Biochemist: The target is a polymerase beta nucleotidyltransferase domain-containing protein from the Parcubacteria group, and the binder is an antibody Fv.

The target sequence is: MEKKIKNITNQIVKRYKPEKVFLFGSFATGRAKKNSDVDLLVIKKTKERFTKRLLQVSGLVNSPMGTDILVYTPKEWKSALKEENYFVREIAQTGKLLYDRENKK

The starting heavy and light chains are: VH: EVKLVESGGGLVKPGGSLKLSCAASGFSVNDFIMSWVRQTADKRLEWVASIFDEDDIHYSGSVKGRFTISRDIARNILYLQMSSLRSEDTAMYYCARNILGFKNLAYWGQGTLVTVSA VL: DVVVTQTPLSLPVSLGDQASISCRSSQSLVSSSGNNYLEWYLQKPGQSPKLLIYKASYRASGVPDRFSGSGSGTDFTLKISRVEAEDLGVYYCFQTFQTPYTFGGGTKLEIK

Predicted complex (target, then binder):
């Protein structure tokens, strides 16, 4: 399980070159079941509109696991933190940082 | 600080027209999915319309062809242009915004009342 | 159109009880990526509806952990582990799997 999540993350990092990748949802909380999807939040500096980012990044990942990927820009992430957006709070409380470009792996 | 304020409701006769506004602050209406939802007197909720992008707009079957959702990005206002109004369009009309990445209704305004009566 | 049906229509409780509300969809709400497009909203008297749960099980901002959502596909449940007075009102499920997006008919949670 963790090995497959690491592989997905590495594909995103190599091919999409994001700022950060977070794991959230059932795999982050330890409540994942056999058929659970991997939920990832990707922080990427981009001018693409939100709706086009999912198509772009989902085309870069090859995995037997179901994967749900959301892409925020750094500005959108900061705004969500300022709003005290529950999605961001849930990531802060139960999410896992899988990659940070500012830190070496 | 996300704030949504609806206006433009009122009393109209059947067959009439009305334009609702939703003034948004704390975010750009261009960056989110914006929606209209209405609530009738019996407390039923009905999704009316959503704008994902200028080329990605969806309507409920009950309003398609009669209502138009639009936005003014410069003024940060969402609109609902209603025409050919019927008595069953009588409702409290809410605008709503999603959490980015989700097709939900995370933030709601107070609503504006539309009454369609002869 | 996707029809979502809530049961019960009215749910009288005592404070401190567990409450459970069901939402059943006329078709599966799970996407090919495994996401369930089912949400729960609460409308307290005199207020706008508020998002409680999205993606079947994610709690929205400010929602206490006594609220939980579960289920997949066609059958979904909202549970309140210990009902408080502030939880009273009308609960709605809502599907965003396909247009037209549709609400359930509502469940009124009220004191016995």
């Amino acid at each position: 399980m963790e090995k497959k999540i690491k592989n997905i993350t590495n594909q995103i990092v190599k091919r999409y070159k994001p700022e950060k990748v977070f794991l959230f949802g059932s795999f982050a909380t330890g409540r994942a079941k056999k058929n659970s999807d991997v939920d990832l939040l990707v922080i990427k500096k981009t001018k693409e509109r939100f709706t086009k980012r999912l198509l772009q990044v989902s085309g870069l990942v090859n995995s037997p696991m179901g994967t749900d990927i959301l892409v925020y820009t750094p500005k959108e992430w900061k705004s969500a933190l300022k709003e005290e957006n529950y999605f961001v709070r849930e990531i802060a409380q139960t999410g896992k940082l899988l990659y940070d470009r500012e830190n070496k792996k | 600080e996300v704030k949504l304020v609806e206006s433009g409701g009122g009393l109209v006769k059947p067959g009439g027209s009305l334009k609702l506004s939703c003034a948004a602050s704390g975010f750009s209406v261009n960056d989110f999915i914006m929606s209209w939802v209405r609530q009738t007197a019996d407390k039923r909720l009905e999704w009316v319309a959503s704008i994902f992008d200028e080329d990605d707009i969806h309507y409920s079957g009950s309003v398609k062809g009669r209502f138009t959702i639009s936005r003014d990005i410069a003024r940060n206002i969402l609109y609902l242009q209603m025409s050919s109004l019927r008595s069953e369009d009588t409702a409290m009309y809410y605008c709503a915004r999603n959490i980015l990445g989700f097709k939900n209704l995370a933030y709601w305004g107070q609503g504006t009342l539309v009454t369609v009566s002869a | 159109d996707v029809v979502v049906t809530q049961t019960p229509l009215s749910l009288p409780v005592s404070l401190g009880d567990q409450a459970s509300i069901s939402c059943r969809s006329s078709q599966s709400l799970v996407s090919s990526s495994g996401n369930n497009y089912l949400e729960w909203y609460l409308q307290k008297p005199g207020q706008s509806p508020k998002l409680l749960i999205y993606k079947a099980s994610y709690r929205a901002s400010g929602v206490p952990d006594r609220f939980s959502g579960s289920g997949s596909g066609t059958d979904f449940t909202l549970k309140i582990s210990r009902v408080e007075a502030e939880d009273l009102g009308v609960y709605y499920c809502f599907q965003t799997f396909q247009t037209p997006y549709t609400f359930g008919g509502g469940t009124k949670l009220e004191i016995k």

What is the site like?

Structural biologist: It spans helices, strands and loops, mixing acidic residues such as Asp39, Asp68 and Glu83 with Arg49 and aromatics such as Phe50, Tyr72 and Tyr86. Numbering runs sequentially along each chain, without an antibody scheme. All structures and binding outcomes here are computed predictions, not assay results. Each variant is compared with the baseline, the best design so far.

Biochemist: How would you categorise heavy isoleucine 99 to asparagine?

Structural biologist: Affinity-reducing, by prediction. Heavy Ile99, in CDR-H3, rests against target Asn85, while the variant cannot be placed reliably. A polar amide may be a poor replacement for that nonpolar contact.

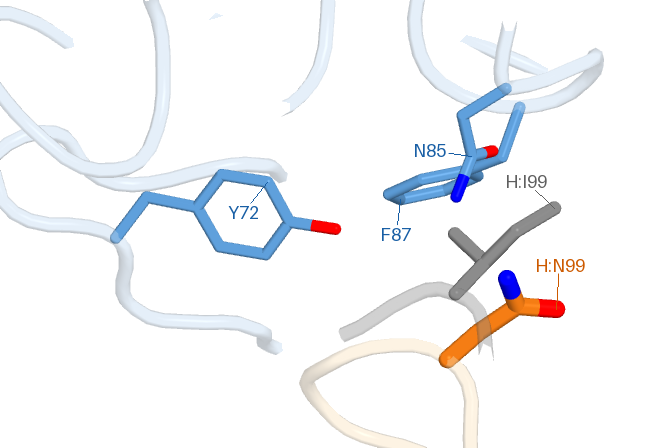
Heavy isoleucine 99 to asparagine, with the old side chain gray, the new one orange and target Tyr72, Asn85 and Phe87 blue. The close-ups each come from a single predicted structure, whose polar contacts are dashed; the description keeps to bonds found in a majority of the models.

Biochemist: Does light lysine 55 to glutamate, with light tyrosine 58 to alanine, impair binding?

Structural biologist: Yes, predicted binding is impaired. In CDR-L2, light Lys55 forms salt bridges with target Asp39 and Asp68, and light Tyr58 lies against target Phe24 and Gly25 and hydrogen-bonds to Asp39. The variant's pose is uncertain, and either the reversed charge or the missing ring could be responsible.

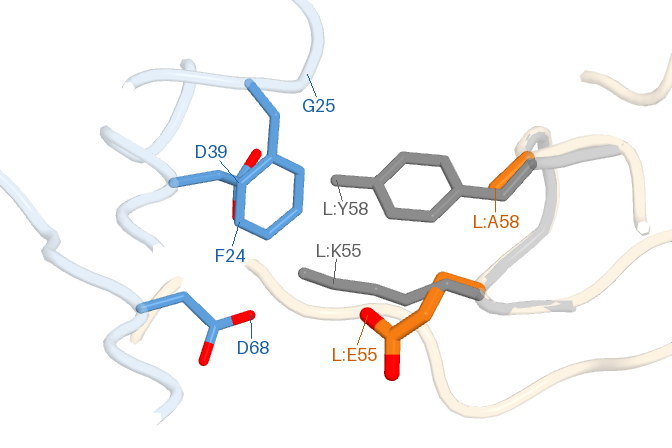
Light lysine 55 to glutamate and tyrosine 58 to alanine, laid onto the earlier pose, with target Phe24, Gly25, Asp39 and Asp68.

Biochemist: Where does light glycine 34 to aspartate, with light serine 61 to arginine, stand?

Structural biologist: Behind the baseline in modelled binding. The backbone of light Gly34, in CDR-L1, hydrogen-bonds to target Asp37. Light Ser61, in CDR-L2, bonds to the backbone of target Glu84 and touches Tyr86. No dependable pose emerges for the pair. The new acid might repel target Asp37, but the bulky arginine could also be at fault.

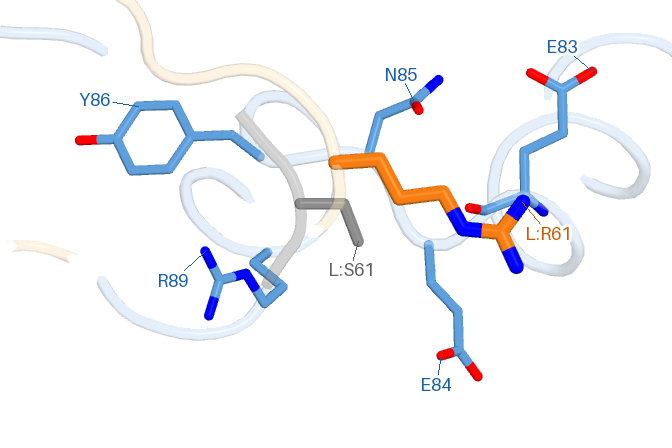
Light serine 61 to arginine, with target Glu84, Tyr86 and Arg89.

Biochemist: Rate light lysine 55 to leucine: helps, hurts or neutral?

Structural biologist: It is predicted to hurt. Leucine cannot form the salt bridges to target Asp39 and Asp68, and the variant has no clear placement. Since glutamate also removes the positive charge, that charge probably matters here.

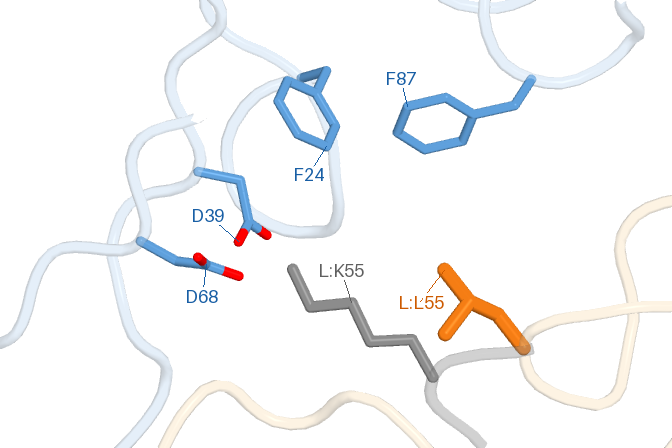
Light lysine 55 to leucine, with target Phe24, Asp39, Asp68 and Phe87.

Biochemist: Would heavy asparagine 30 to tyrosine, with heavy isoleucine 99 to valine, disrupt binding?

Structural biologist: No, predicted binding is greatly enhanced, and this becomes the baseline. In CDR-H1, heavy Tyr30 keeps the backbone hydrogen bond to target Arg49 and trades asparagine's side-chain bond for packing, as suits a ring beside an arginine. Heavy Val99, smaller but still nonpolar, touches target Tyr86 as well as Asn85.

Target Tyr86 also gains a hydrogen bond from heavy Asn104 and packing from light Leu51 and Tyr54, while light Gly34 loses its bond to target Asp37. The interface seems to settle around that target tyrosine, though neither substitution can take the credit alone.

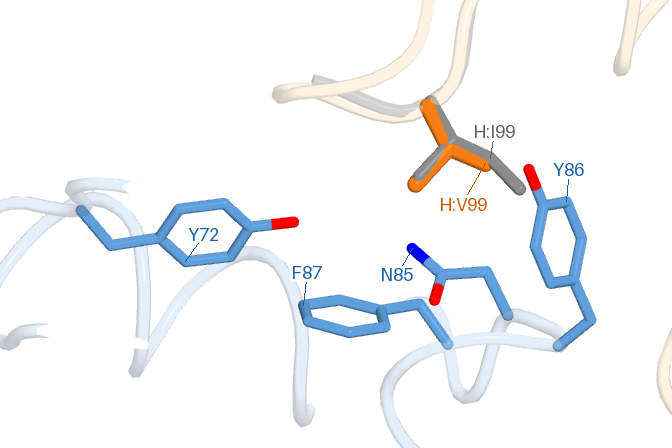
Heavy isoleucine 99 to valine, with target Tyr72, Asn85, Tyr86 and Phe87.

Biochemist: Does heavy tyrosine 107 to phenylalanine weaken or strengthen binding?

Structural biologist: It sharply weakens computed binding. Heavy Tyr107, in CDR-H3, hydrogen-bonds to target Glu83, whereas phenylalanine only leans on it. Heavy Ile33 also leaves target Phe50, light Asn35 stops packing against target Asp68, and light Lys55 loses its bridge to target Asp39. One hydroxyl may thus help position both chains.

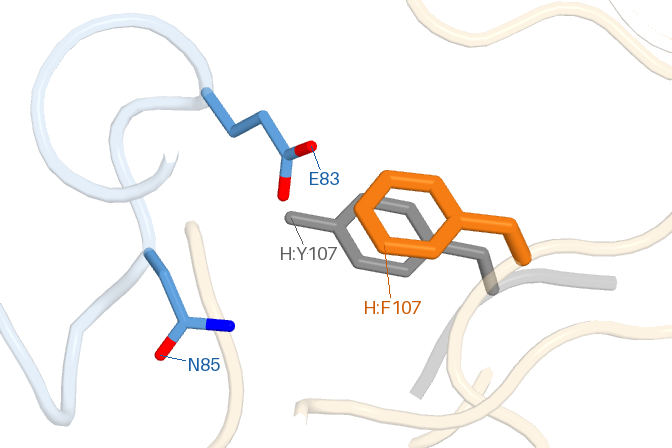
Heavy tyrosine 107 to phenylalanine, with target Glu83 and Asn85.

Biochemist: Which category fits heavy tyrosine 30 to glutamine?

Structural biologist: Strongly affinity-reducing, in the prediction. The ring that lies against target Arg49 is gone, and the new pose is too uncertain to read. With amides at this position in both this variant and the starting design, I infer that the aromatic face matters.

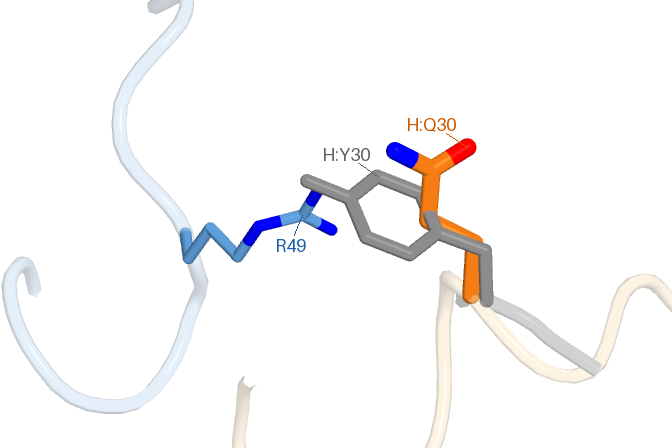
Heavy tyrosine 30 to glutamine, with target Arg49.

Biochemist: Does heavy isoleucine 33 to glutamine impair binding?

Structural biologist: No, it improves predicted binding and is carried forward. Heavy Ile33, in CDR-H1, touches target Phe50, while glutamine makes no lasting target contact. Heavy Phe52, in CDR-H2, now meets target Phe50 instead, and light Asn35 loses its packing against target Asp68. The benefit may come from letting the two aromatic rings meet.

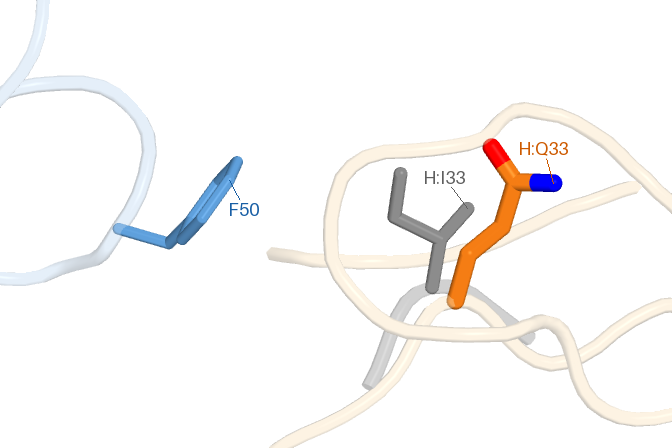
Heavy isoleucine 33 to glutamine, with target Phe50.

Biochemist: Where does heavy phenylalanine 52 to isoleucine, with light serine 33 to asparagine, stand?

Structural biologist: About level in modelled binding, so the baseline stays. Heavy Phe52 sits against target Arg49, Phe50 and Thr51, while isoleucine only grazes Arg49 and Thr51. In CDR-L1, light Ser33 brushes target Asp37 and Asp68, and asparagine makes fuller contact with Asp37. A loss and a gain may cancel, or both may be small.

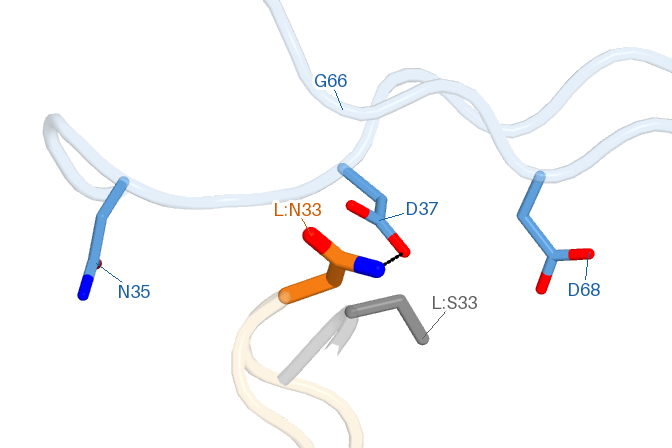
Light serine 33 to asparagine, with target Asn35, Asp37, Gly66 and Asp68.

Biochemist: How do you rate heavy tyrosine 107 to leucine, with light tyrosine 58 to histidine?

Structural biologist: The pair is expected to hurt binding. Heavy Leu107 loses the hydrogen bond to target Glu83 and finds no stable partner. Light Tyr58 now rests on target Glu90, which histidine hardly reaches. This fits a need for the hydroxyl of heavy Tyr107, although either substitution may contribute.

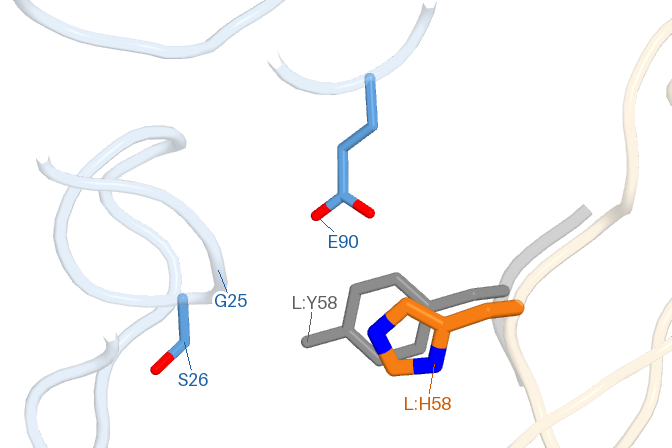
Light tyrosine 58 to histidine, with target Gly25, Ser26 and Glu90.

Biochemist: Would heavy aspartate 31 to glutamate disrupt binding?

Structural biologist: No, predicted binding looks undisturbed, and the baseline stands. Either acid at this CDR-H1 position only skims target Arg49, so the extra length seems to add nothing.

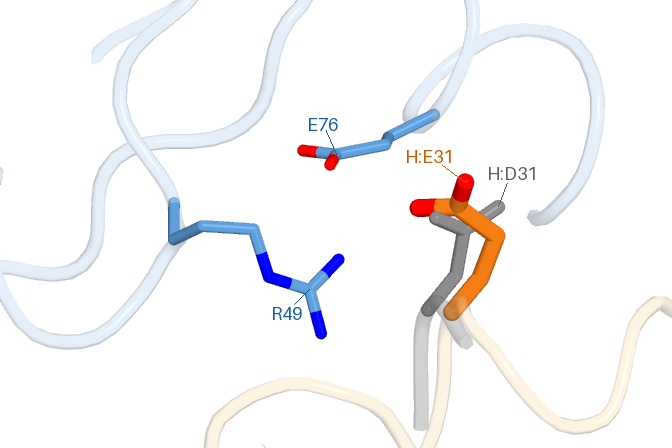
Heavy aspartate 31 to glutamate, with target Arg49 and Glu76.

Biochemist: Does heavy aspartate 53 to tryptophan weaken or strengthen binding?

Structural biologist: It greatly weakens modelled binding. Heavy Asp53, in CDR-H2, forms a salt bridge with target Arg49. Tryptophan gives that up and lies against target Phe50 and Thr51, both of which heavy Phe52 loses. It apparently sacrifices a charge pair only to displace a neighbour.

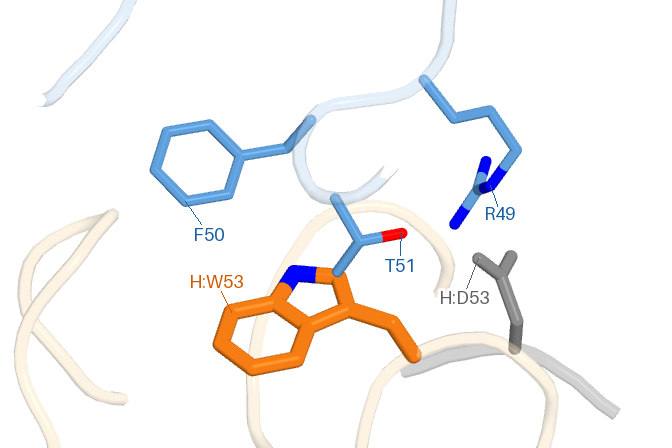
Heavy aspartate 53 to tryptophan, with target Arg49, Phe50 and Thr51.

Biochemist: How would you categorise light serine 33 to asparagine alone?

Structural biologist: Affinity-neutral, as computed, so it is not kept. Serine's faint contacts give way to packing against target Asp37 and a hydrogen bond to the backbone of target Thr67, yet these bring no clear benefit. That suggests heavy Ile52, its earlier partner, is also roughly neutral.

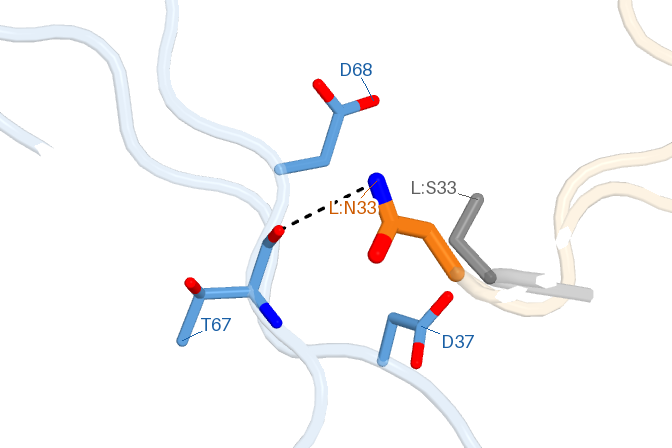
Light serine 33 to asparagine, with target Asp37, Thr67 and Asp68.

Biochemist: Does light valine 30 to proline, with light glycine 34 to arginine, impair binding?

Structural biologist: No, predicted binding improves, and both join the baseline. Light Gly34 scarcely reaches target Asp37, whereas arginine lies against target Leu70. Neither valine nor proline at light position 30 holds a target contact. Proline might stiffen CDR-L1, and arginine's charge might suit the acidic surroundings, but their effects cannot be separated.

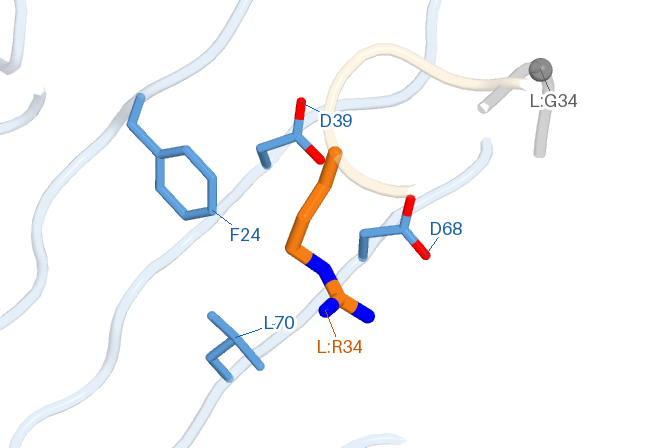
Light glycine 34 to arginine, with the old binder laid onto the new pose, and target Asp39, Asp68 and Leu70.

Biochemist: Where does heavy arginine 97 to lysine, with light serine 33 to asparagine, stand?

Structural biologist: Behind the baseline, by prediction. Heavy Arg97, in CDR-H3, forms a salt bridge with target Glu83. Lysine only grazes that acid, though heavy Tyr107 gains packing against it. In this baseline light Ser33 hydrogen-bonds to target Asp39, while asparagine just brushes target Asp37 and Asp68. Its earlier neutrality may therefore no longer hold, and either loss could count.

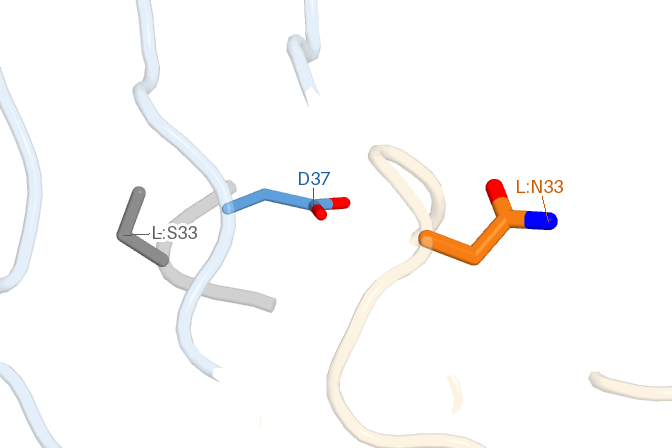
Light serine 33 to asparagine, with the old binder laid onto the new pose, and target Asp37.

Biochemist: Does heavy phenylalanine 52 to valine, with light serine 61 to aspartate, help, hurt or do neither?

Structural biologist: It hurts computed binding. Heavy Val52 gives up target Phe50 and Thr51 and merely skims Arg49. Light Asp61 keeps the hydrogen bond that serine now makes to the backbone of target Tyr86, and adds packing against target Asn85 and Tyr86. However, target Glu90 loses both its current salt bridge with light Lys55 and its contact with light Tyr58. The cost could come from either substitution.

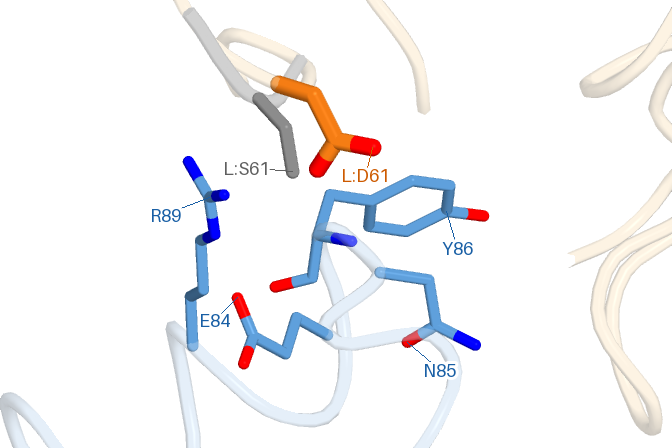
Light serine 61 to aspartate, with target Glu84, Asn85, Tyr86 and Arg89.

Biochemist: Would heavy valine 99 to aspartate, with light serine 33 to phenylalanine, disrupt binding?

Structural biologist: Yes, predicted binding is severely disrupted. Heavy Asp99 trades packing against target Asn85 and Tyr86 for a hydrogen bond to Asn85, and puts a negative charge near target Glu83. Heavy Asn104 loses its hold on target Tyr86, and heavy Tyr107 its bond to target Glu83, though heavy Phe52 gains contact with target Arg49. Light Phe33 drops the bond to target Asp39 and hardly meets Asp68. Repulsion is a plausible cause, in keeping with a nonpolar preference at heavy position 99, but the phenylalanine may share the blame.

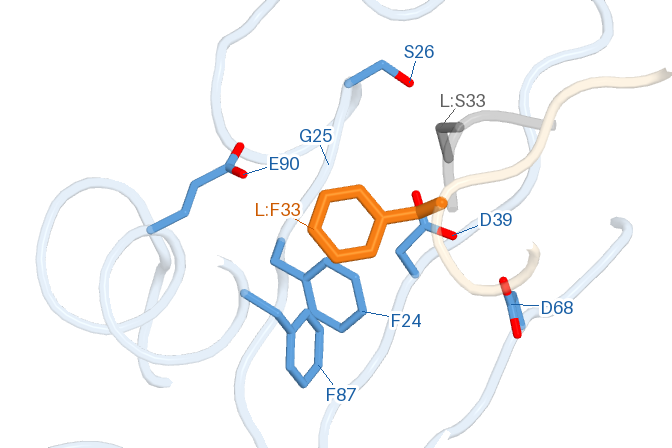
Light serine 33 to phenylalanine, with target Phe24, Asp39, Asp68 and Glu90.

Biochemist: Which design is best overall?

Structural biologist: The one carrying heavy Tyr30, Gln33 and Val99 with light Pro30 and Arg34. Its predicted binding is far better than the starting design's, and its interface is modelled with confidence.

Its sequences are: VH: EVKLVESGGGLVKPGGSLKLSCAASGFSVYDFQMSWVRQTADKRLEWVASIFDEDDIHYSGSVKGRFTISRDIARNILYLQMSSLRSEDTAMYYCARNVLGFKNLAYWGQGTLVTVSA VL: DVVVTQTPLSLPVSLGDQASISCRSSQSLPSSSRNNYLEWYLQKPGQSPKLLIYKASYRASGVPDRFSGSGSGTDFTLKISRVEAEDLGVYYCFQTFQTPYTFGGGTKLEIK

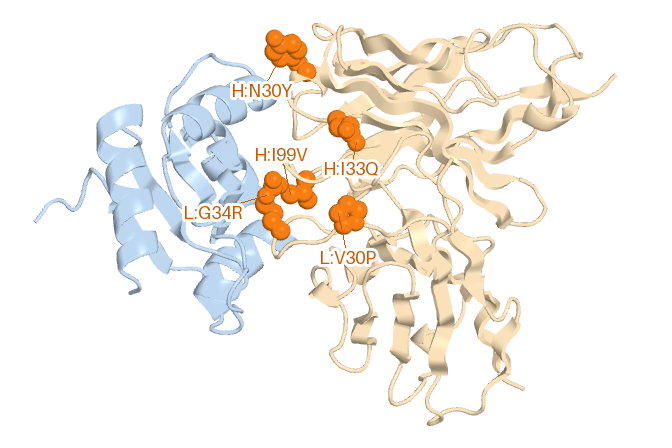
The final complex, with the target pale blue, the binder pale orange and side chains that differ from the start as orange spheres.

Biochemist: What does this target want from a binder?

Structural biologist: Around target Arg49, the predictions favor an aromatic ring at heavy position 30 and an acid at heavy 53. For target Glu83, they favor the hydroxyl of heavy Tyr107 and probably the salt bridge from heavy Arg97. A small nonpolar residue at heavy 99 appears to suit target Asn85 and Tyr86, and glutamine at heavy 33 seems to let heavy Phe52 reach target Phe50. Heavy Leu100 packs against target Phe50 and Tyr72, and heavy Phe102 against target Leu70 and Phe87, though no variant tests them.

On the light chain, the predictions favor a positive charge at position 55, facing the target's acids, and Pro30 with Arg34 as a pair. They argue against polar or acidic residues at heavy 99, a bulky ring at heavy 53, and removing the hydroxyl at heavy 107 or the charge at light 55. They do not reward extra contacts automatically, especially those gained at the expense of an existing salt bridge or hydrogen bond.